# Computed substitution effects in an Fv modeled on a DUF386 domain-containing protein

The target was a DUF386 domain-containing protein from Negativicutes.

Target sequence: MIYGNIHQQETYEFLPAAIRRCLTFARTPEFAALATGSHPIEGKECFVNIASYTTKPEAECSWEAHKDYLDIHILSEGSEYIDIAFLENMKLGAYHKDSDYQEVTGKSQARVLLQPGDFLICFPEDGHKPGIAAETPAPLKKGIFKVRI

Starting Fv, VH then VL: VH: EVQLLESGGGVVQPGGSLRLSCAASGFTISRYAMNWVRQAPGRGLEWVSAILGPQGMIYYADSVKGRFTISRDNSKNTLYLQMNSLRAEDTAVYYCAKGKGTPVSEGQLTPLDYWGQGTLVTVSS VL: DIVMTQSPLSLPVTPGEPASISCRSSQSLVDPRDRNLLDWYLQKPGQSPQLLIYLASKRASGVPDRFSGSGSGTDFTLKISRVEAEDVGVYYCMQYLNNRITFGQGTRLEIK

Predicted complex (target, then binder):
């Protein structure tokens, strides 16, 4: 997993080109203006899900992981905590192939705060629990970029 | 076994309010897309609203946006539709429908694999 | 909004004969994962709708193999190879791309 900010361009030049294209798009006004839903970026290799929801207490949030795509979570509005853990330290539930969704349970190893412009990259081995309220439940808008593995 | 049971339908005057409930069993509603779909008498199907997955992301049809509120109570495994400022054109059978097969965490709509029996809402003076 | 247009709106058939229903969308229903986000539903008289076909071509659990779906992009077809009396009802196509669901107007299948 990689936690950073989209405006630190030089810092992330080492990343694969597919990821760097997502970070570049995230800096544009076009990204901030995208409607909720799924939007293509590059054929099957990359797309973004624009999500808008209200954060919740940690106990009401769920762990997840993915096998076919890595995630890049980038906030455009609001804030959230995302709990993270290495998947090998977690208990795996059912895997849902249609949505590329791995059920996960276990203890958090770390927590990151995402604010507008912050990103978190979650690889297939990275369990994550998004949507946690930073203070009180509040609305957010974010892009969840999907890059094919 | 998946079951969906709608309730709360009835007769209401224009401008009035009504709250529909959908009691779900056999699955955890907070992990799936949950939908309201309506059908006016003798007419086709019209999607109304959805609330999606663990994050609870919400979509509305334009015809109900600002007047209807979808919600859920995960402790009761129950979906709700609060309907305000009701109009004659809101007269319909309202169905609760479950999203197919997979937990939805990222705001994607899904096929509707289980439907309730429906509850009738009549808006008339 | 994505407009879904079905044809025909009324379809009288003789039992044992094939039937075909067309659905056309005002824009492509292909998502970034190259899936066609188009389903077919049947509402039998006096019943709730039921899922027949999802992702344009996949049969839902318990649906007889005489039902098949095909098509891509904007043009989709539901076929019934041999119509039976229990197939009577209204057939709807449904799209679920992005943040809204829309249905076709429905096709009423009746026995001649």

Every complex structure and every binding outcome described here was computed from models of the target and binder together; none was measured.

## CDR-L1 and the tip of CDR-H3

The first variant carried VL R33S, in CDR-L1 (residues are numbered sequentially along each chain). It was predicted to destabilize the complex severely, so the starting design remained the template. In the template, VL Arg33 lay against target Phe47 and Tyr69, and its side chain hydrogen-bonded to the backbone of target Asp98. With serine, the model no longer placed the binder reliably, and no contacts could be assigned. The likely reason is size: serine is too short to cover the two aromatic residues as arginine did.

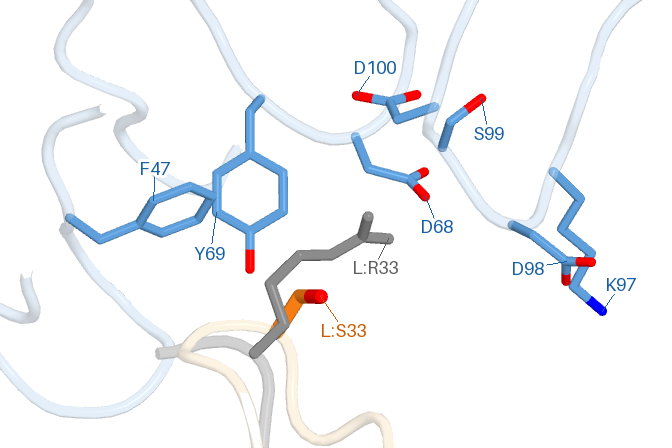
VL R33S, with the original arginine in gray, the new serine in orange and target residues including Phe47, Tyr69 and Asp98 in blue. Dashes in these pictures mark polar contacts in a single prediction; only those that persist from model to model count as bonds in the text.

The next variant carried VH P103S, in CDR-H3. It was superior by the score, by a plain margin, and became the template. VH Pro103 had rested on target His96 and Tyr101, whereas Ser103 made no lasting contact with the target. The contacts therefore do not explain the gain; on paper, the substitution only gave something up.

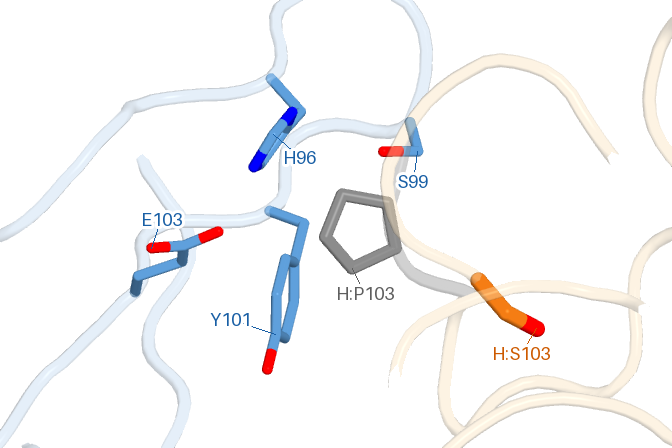
VH P103S in CDR-H3, shown with target residues His96, Ser99, Tyr101 and Glu103.

## CDR-L3 and CDR-L1 beside the target strands

VL N98D placed an acid in CDR-L3. The variant was computed to be unfavorable, clearly though not drastically, and the template was kept. Both VL Asn98 and its replacement only grazed target Ser38. Elsewhere, the backbone of VH Glu106 gained a hydrogen bond to target Asn49. Nothing in these contacts accounts for the loss. The substitution did add a negative charge, but no nearby partner was seen that would show why this mattered.

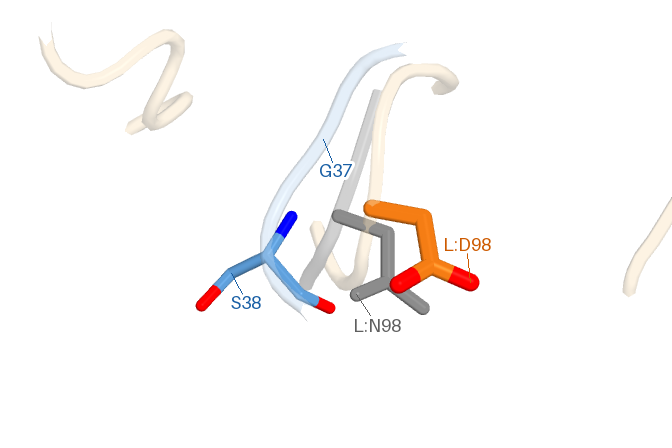
VL N98D in CDR-L3, shown with target residues Gly37 and Ser38.

VL R33N returned to the CDR-L1 arginine. By the score it was far inferior to the template, which was retained. In this template VL Arg33 packed against target Phe47, Tyr69 and Ser99. The asparagine variant, like the serine one, gave no dependable placement. Asparagine is polar and somewhat larger than serine, yet still much shorter than arginine, so insufficient reach again seems the simplest inference.

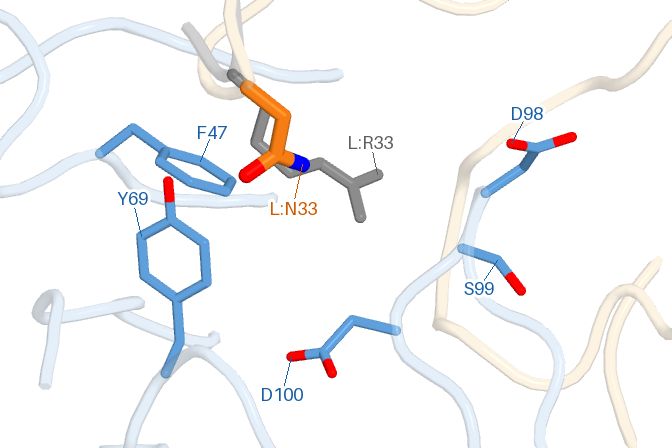
VL R33N laid onto the pose of the earlier design, with target residues Phe47, Tyr69, Asp98, Ser99 and Asp100.

## Heavy-chain loops around Glu103, Glu64 and Tyr101

VH R31K/T102K combined a substitution in CDR-H1 with one in CDR-H3. The pair was predicted to stabilize the complex by a large margin and became the template. VH Arg31 had only skimmed target Glu103, and Lys31 held no stable contact. VH Thr102 had hydrogen-bonded to target His96 and packed on His96 and Tyr101; Lys102 kept the packing on Tyr101 and formed a salt bridge with Glu103. Other gains included a salt bridge from VL Arg33 to target Asp68 and a hydrogen bond from VH Tyr59 to the backbone of target Gly37, while VH Pro54 lost its packing on target Ser62. Opposite charges at Lys102 and Glu103 may have contributed, but the two substitutions were not separated, so neither can be credited alone.

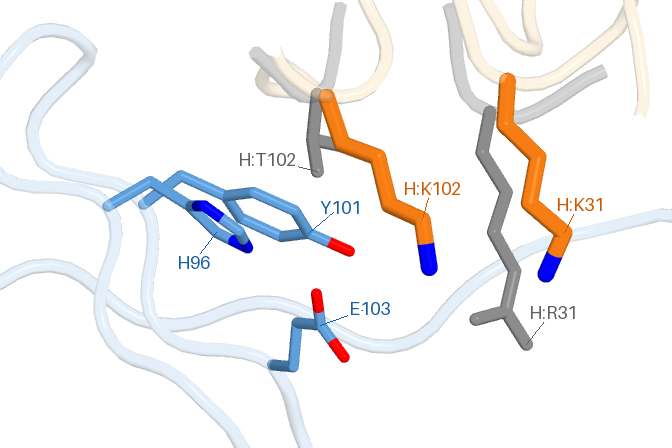
VH R31K/T102K, shown with target residues His96, Tyr101 and Glu103.

VH Q55R enlarged a CDR-H2 side chain and gave it a positive charge. The variant was predicted to destabilize the complex strongly, and the template stood. VH Gln55 had packed on target Tyr53. Arg55 kept that contact, added packing on target Pro130 and formed a salt bridge with target Glu64, so locally it looked richer. Over the same change, VH Tyr59 lost its contacts with target Thr36 and Gly37, and the backbone of VH Ser105 lost its hydrogen bond to Glu64. Perhaps the larger side chain disturbed its surroundings by more than its new charge pair returned.

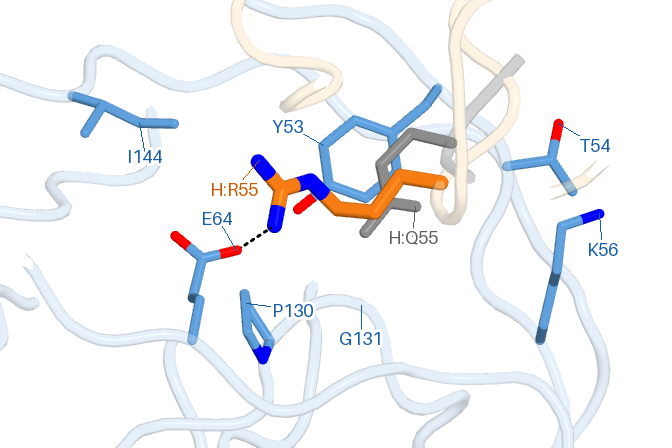
VH Q55R in CDR-H2, shown with target residues including Tyr53, Glu64 and Pro130.

VH K100S/S103G altered two CDR-H3 positions together. This variant was computed to be highly unfavorable and was not carried forward. Residue 100 had no stable target contact as lysine or as serine, and residue 103 only brushed target Ser99 and Tyr101 as serine or as glycine. VH Val104 lost its packing on Tyr101, and VH Tyr59 again lost its contacts with Thr36 and Gly37, while VH Glu106 gained a hydrogen bond to target His66. These modest shifts do not convincingly explain so large a penalty, and the pair leaves open which substitution caused it.

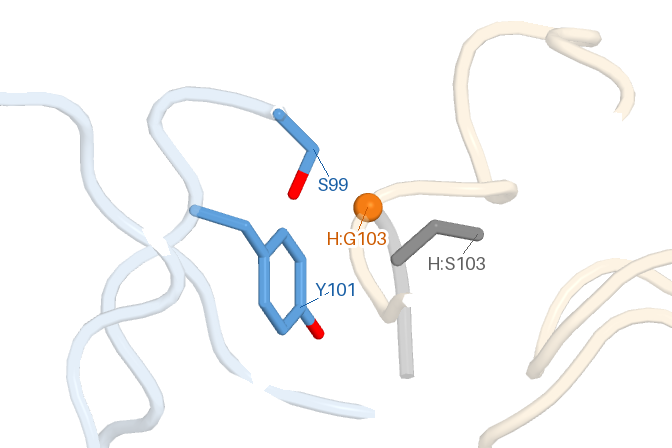
VH S103G, from the K100S/S103G variant, shown with target residues Ser99 and Tyr101.

VH G101P put a proline into CDR-H3. It was superior by the score, by a plain margin, and became the template. VH Gly101 had made no stable contact, whereas Pro101 packed on target His96 and Tyr101. The binder also shifted on the target: VH Lys31 now formed a salt bridge with Glu103, and VH Pro54 packed on Ser62, though its backbone hydrogen bond to target Lys56 was lost. A plausible reason for the gain is that proline offered a nonpolar surface to two aromatic residues where glycine had no side chain to offer.

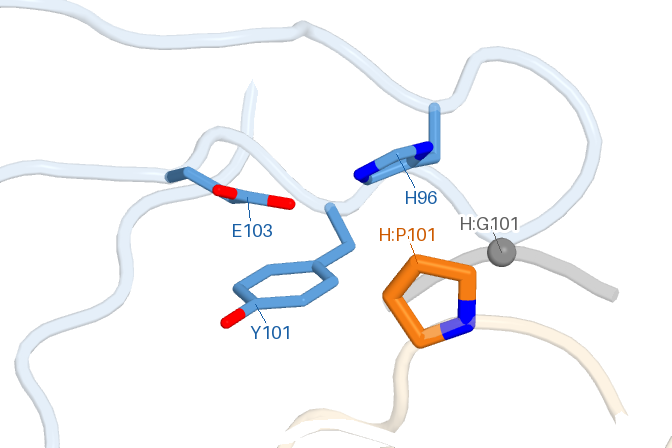
VH G101P, with the old binder laid onto the new pose, and target residues His96, Tyr101 and Glu103.

## Both chains across the Asp98 and Asn49 surfaces

VL L55F exchanged one nonpolar CDR-L2 side chain for a larger, aromatic one. It was computed to be neutral, and the template was unchanged. Both VL Leu55 and Phe55 packed on target Asp98. The added ring brought no new contact, which fits the flat result.

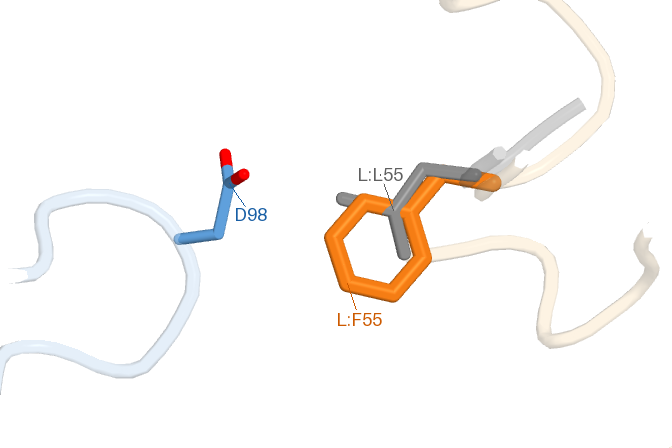
VL L55F in CDR-L2, shown with target residue Asp98.

VH K31R/E106W paired a conservative change in CDR-H1 with a drastic one in CDR-H3. By the score the variant was far inferior, and the template was retained. Arg31 preserved the salt bridge that Lys31 had made with target Glu103. VH Glu106 had only touched target Asn49 and Ser99 lightly, while Trp106 packed on target Phe47 and Lys146. Since the bridge survived, suspicion falls on the bulky tryptophan, but the pair does not prove it.

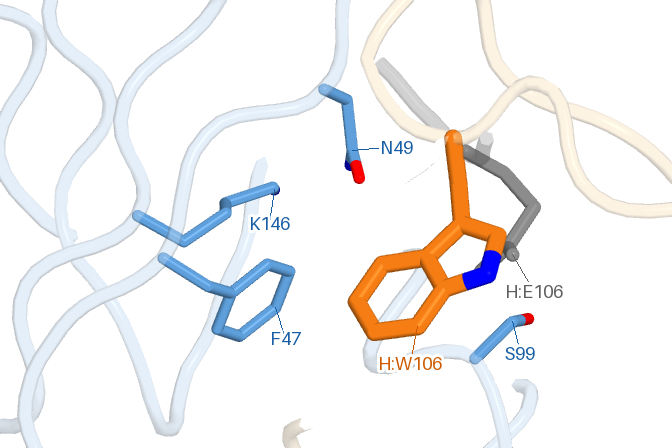
VH E106W, from the K31R/E106W variant, shown with target residues Phe47, Asn49, Ser99 and Lys146.

VL R33M revisited CDR-L1 with a long, uncharged side chain. The variant was predicted neither to stabilize nor to destabilize the complex appreciably, and the template was kept. Arg33 had packed on target Phe47, Tyr69 and Ser99, formed a salt bridge with Asp68 and hydrogen-bonded to the backbone of Asp98. Met33 lost both polar interactions but preserved all the packing. Together with the poor results for serine and asparagine, on earlier templates, this suggests that length and bulk matter more here than charge.

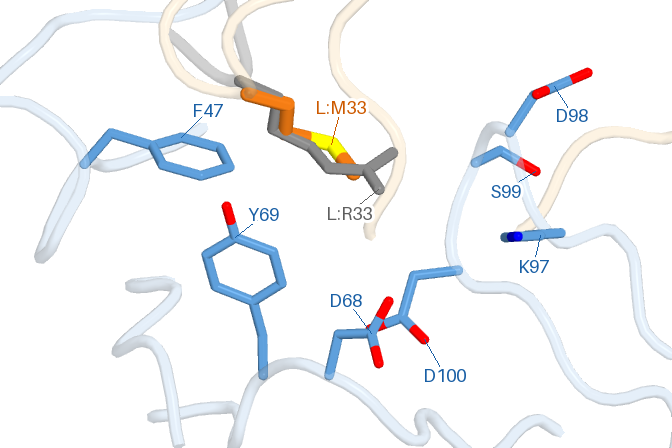
VL R33M in CDR-L1, shown with target residues including Phe47, Asp68, Tyr69, Asp98 and Ser99.

VH S105W replaced a small polar CDR-H3 residue with a large aromatic one. It was predicted to destabilize the complex severely, so the template stayed in place. VH Ser105 had been well connected: its side chain hydrogen-bonded to target Glu64, His66 and Lys146, its backbone to Asn49 and Glu64, and it packed on Ile144. Trp105 instead spread over target Tyr53, Cys61, Glu64, Pro130 and Gly131, with a hydrogen bond to the backbone of Ser62. The salt bridge between VH Lys31 and Glu103 also disappeared. The wide new packing apparently did not repay the lost polar interactions.

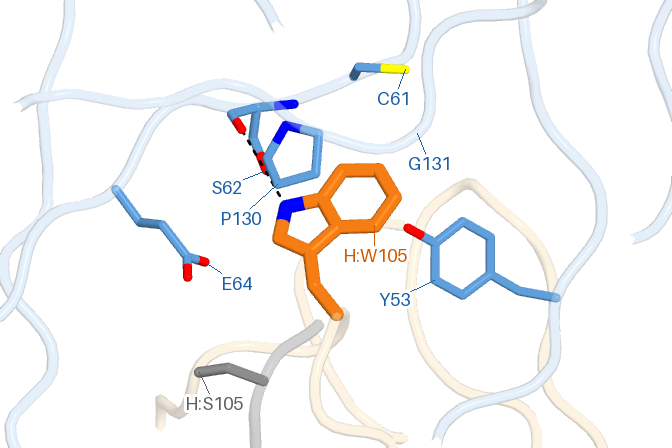
VH S105W, with the old binder laid onto the new pose, and target residues including Tyr53, Cys61, Glu64 and Pro130.

VL R35H shortened a second CDR-L1 arginine. It was computed to be about as favorable as the template, which did not change. The side chain of VL Arg35 had hydrogen-bonded to the backbone of target Asp98; His35 packed on Asp98 instead. One contact with the same residue seems to have stood in for the other.

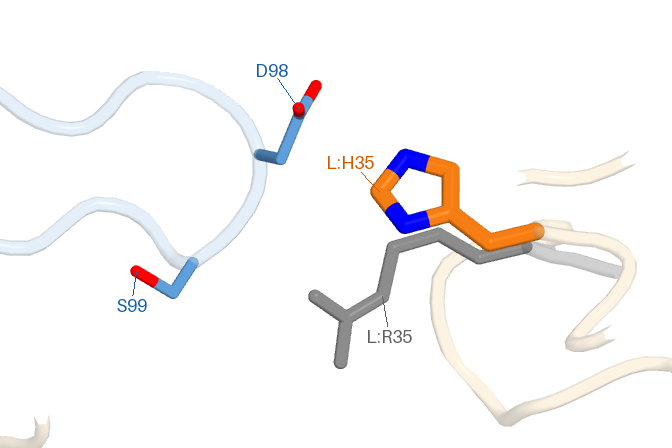
VL R35H in CDR-L1, shown with target residues Asp98 and Ser99.

VH G107S added a small polar side chain to CDR-H3. By the score it was neither superior nor inferior, and the template was left as it was. VH Gly107 had barely met target Gly37, Ser38 and Asn49, whereas Ser107 packed on Gly37 and Asn49 and hydrogen-bonded to Asn49. Why these extra contacts brought no predicted benefit is not evident from the model.

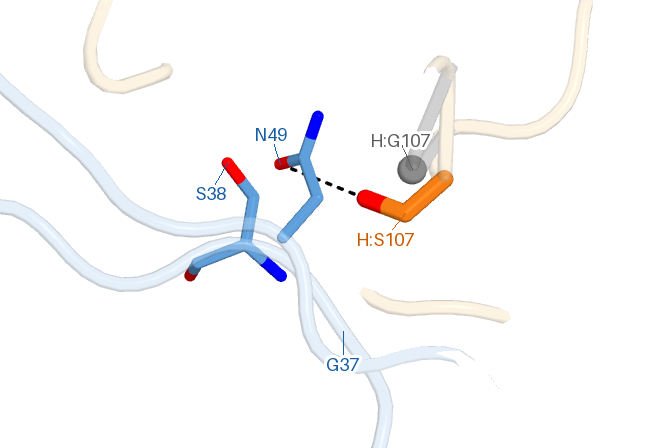
VH G107S in CDR-H3, shown with target residues Gly37, Ser38 and Asn49.

## The best design

The best design overall was the template set by G101P. It differs from the starting Fv by VH R31K/G101P/T102K/P103S and was predicted to bind far better.

Final Fv, VH then VL: VH: EVQLLESGGGVVQPGGSLRLSCAASGFTISKYAMNWVRQAPGRGLEWVSAILGPQGMIYYADSVKGRFTISRDNSKNTLYLQMNSLRAEDTAVYYCAKGKPKSVSEGQLTPLDYWGQGTLVTVSS VL: DIVMTQSPLSLPVTPGEPASISCRSSQSLVDPRDRNLLDWYLQKPGQSPQLLIYLASKRASGVPDRFSGSGSGTDFTLKISRVEAEDVGVYYCMQYLNNRITFGQGTRLEIK

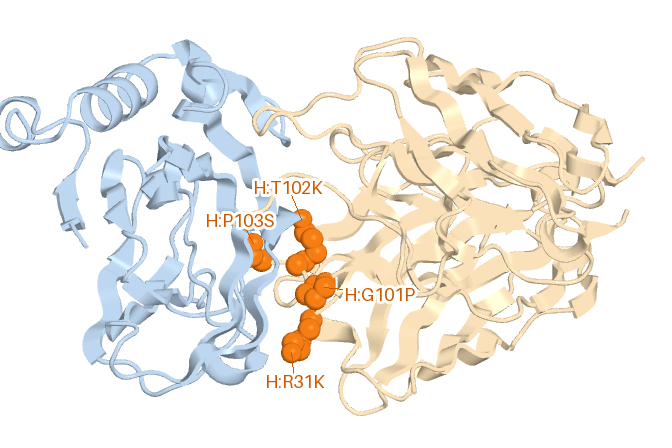
The whole final complex, with the target in pale blue, the binder in pale orange and the side chains that differ from the start as orange spheres.

## What this target wants from a binder

The predictions favor a long side chain at VL 33, able to cover target Phe47 and Tyr69. Arginine and methionine served equally well, while serine and asparagine were too short. At VH 101, proline was preferred to glycine, in keeping with the nonpolar contact it made with His96 and Tyr101. Near Glu103, a positive charge is a reasonable choice: lysine at VH 31 and 102 arrived together with a large predicted gain, though their shares are unknown, and in the final model it is Lys31 that forms the salt bridge.

VH 105 should stay small and polar, because serine linked Asn49, Glu64, His66 and Lys146 in a way tryptophan did not. Serine was also preferred to proline at VH 103, for reasons the contacts do not show. Tryptophan at VH 106 is best avoided, with the caution that it was tried only alongside K31R. Arginine at VH 55 and aspartate at VL 98 were also disfavored. VL 35, VL 55 and VH 107 tolerated the changes tried, so they offer some freedom but no demonstrated gain.

The broader lesson is that a new contact is not a benefit in itself. Arg55 gained a salt bridge and Trp105 a broad packing surface, yet both variants were predicted to be much worse. A substitution here is better judged by what the whole interface keeps than by what one side chain adds.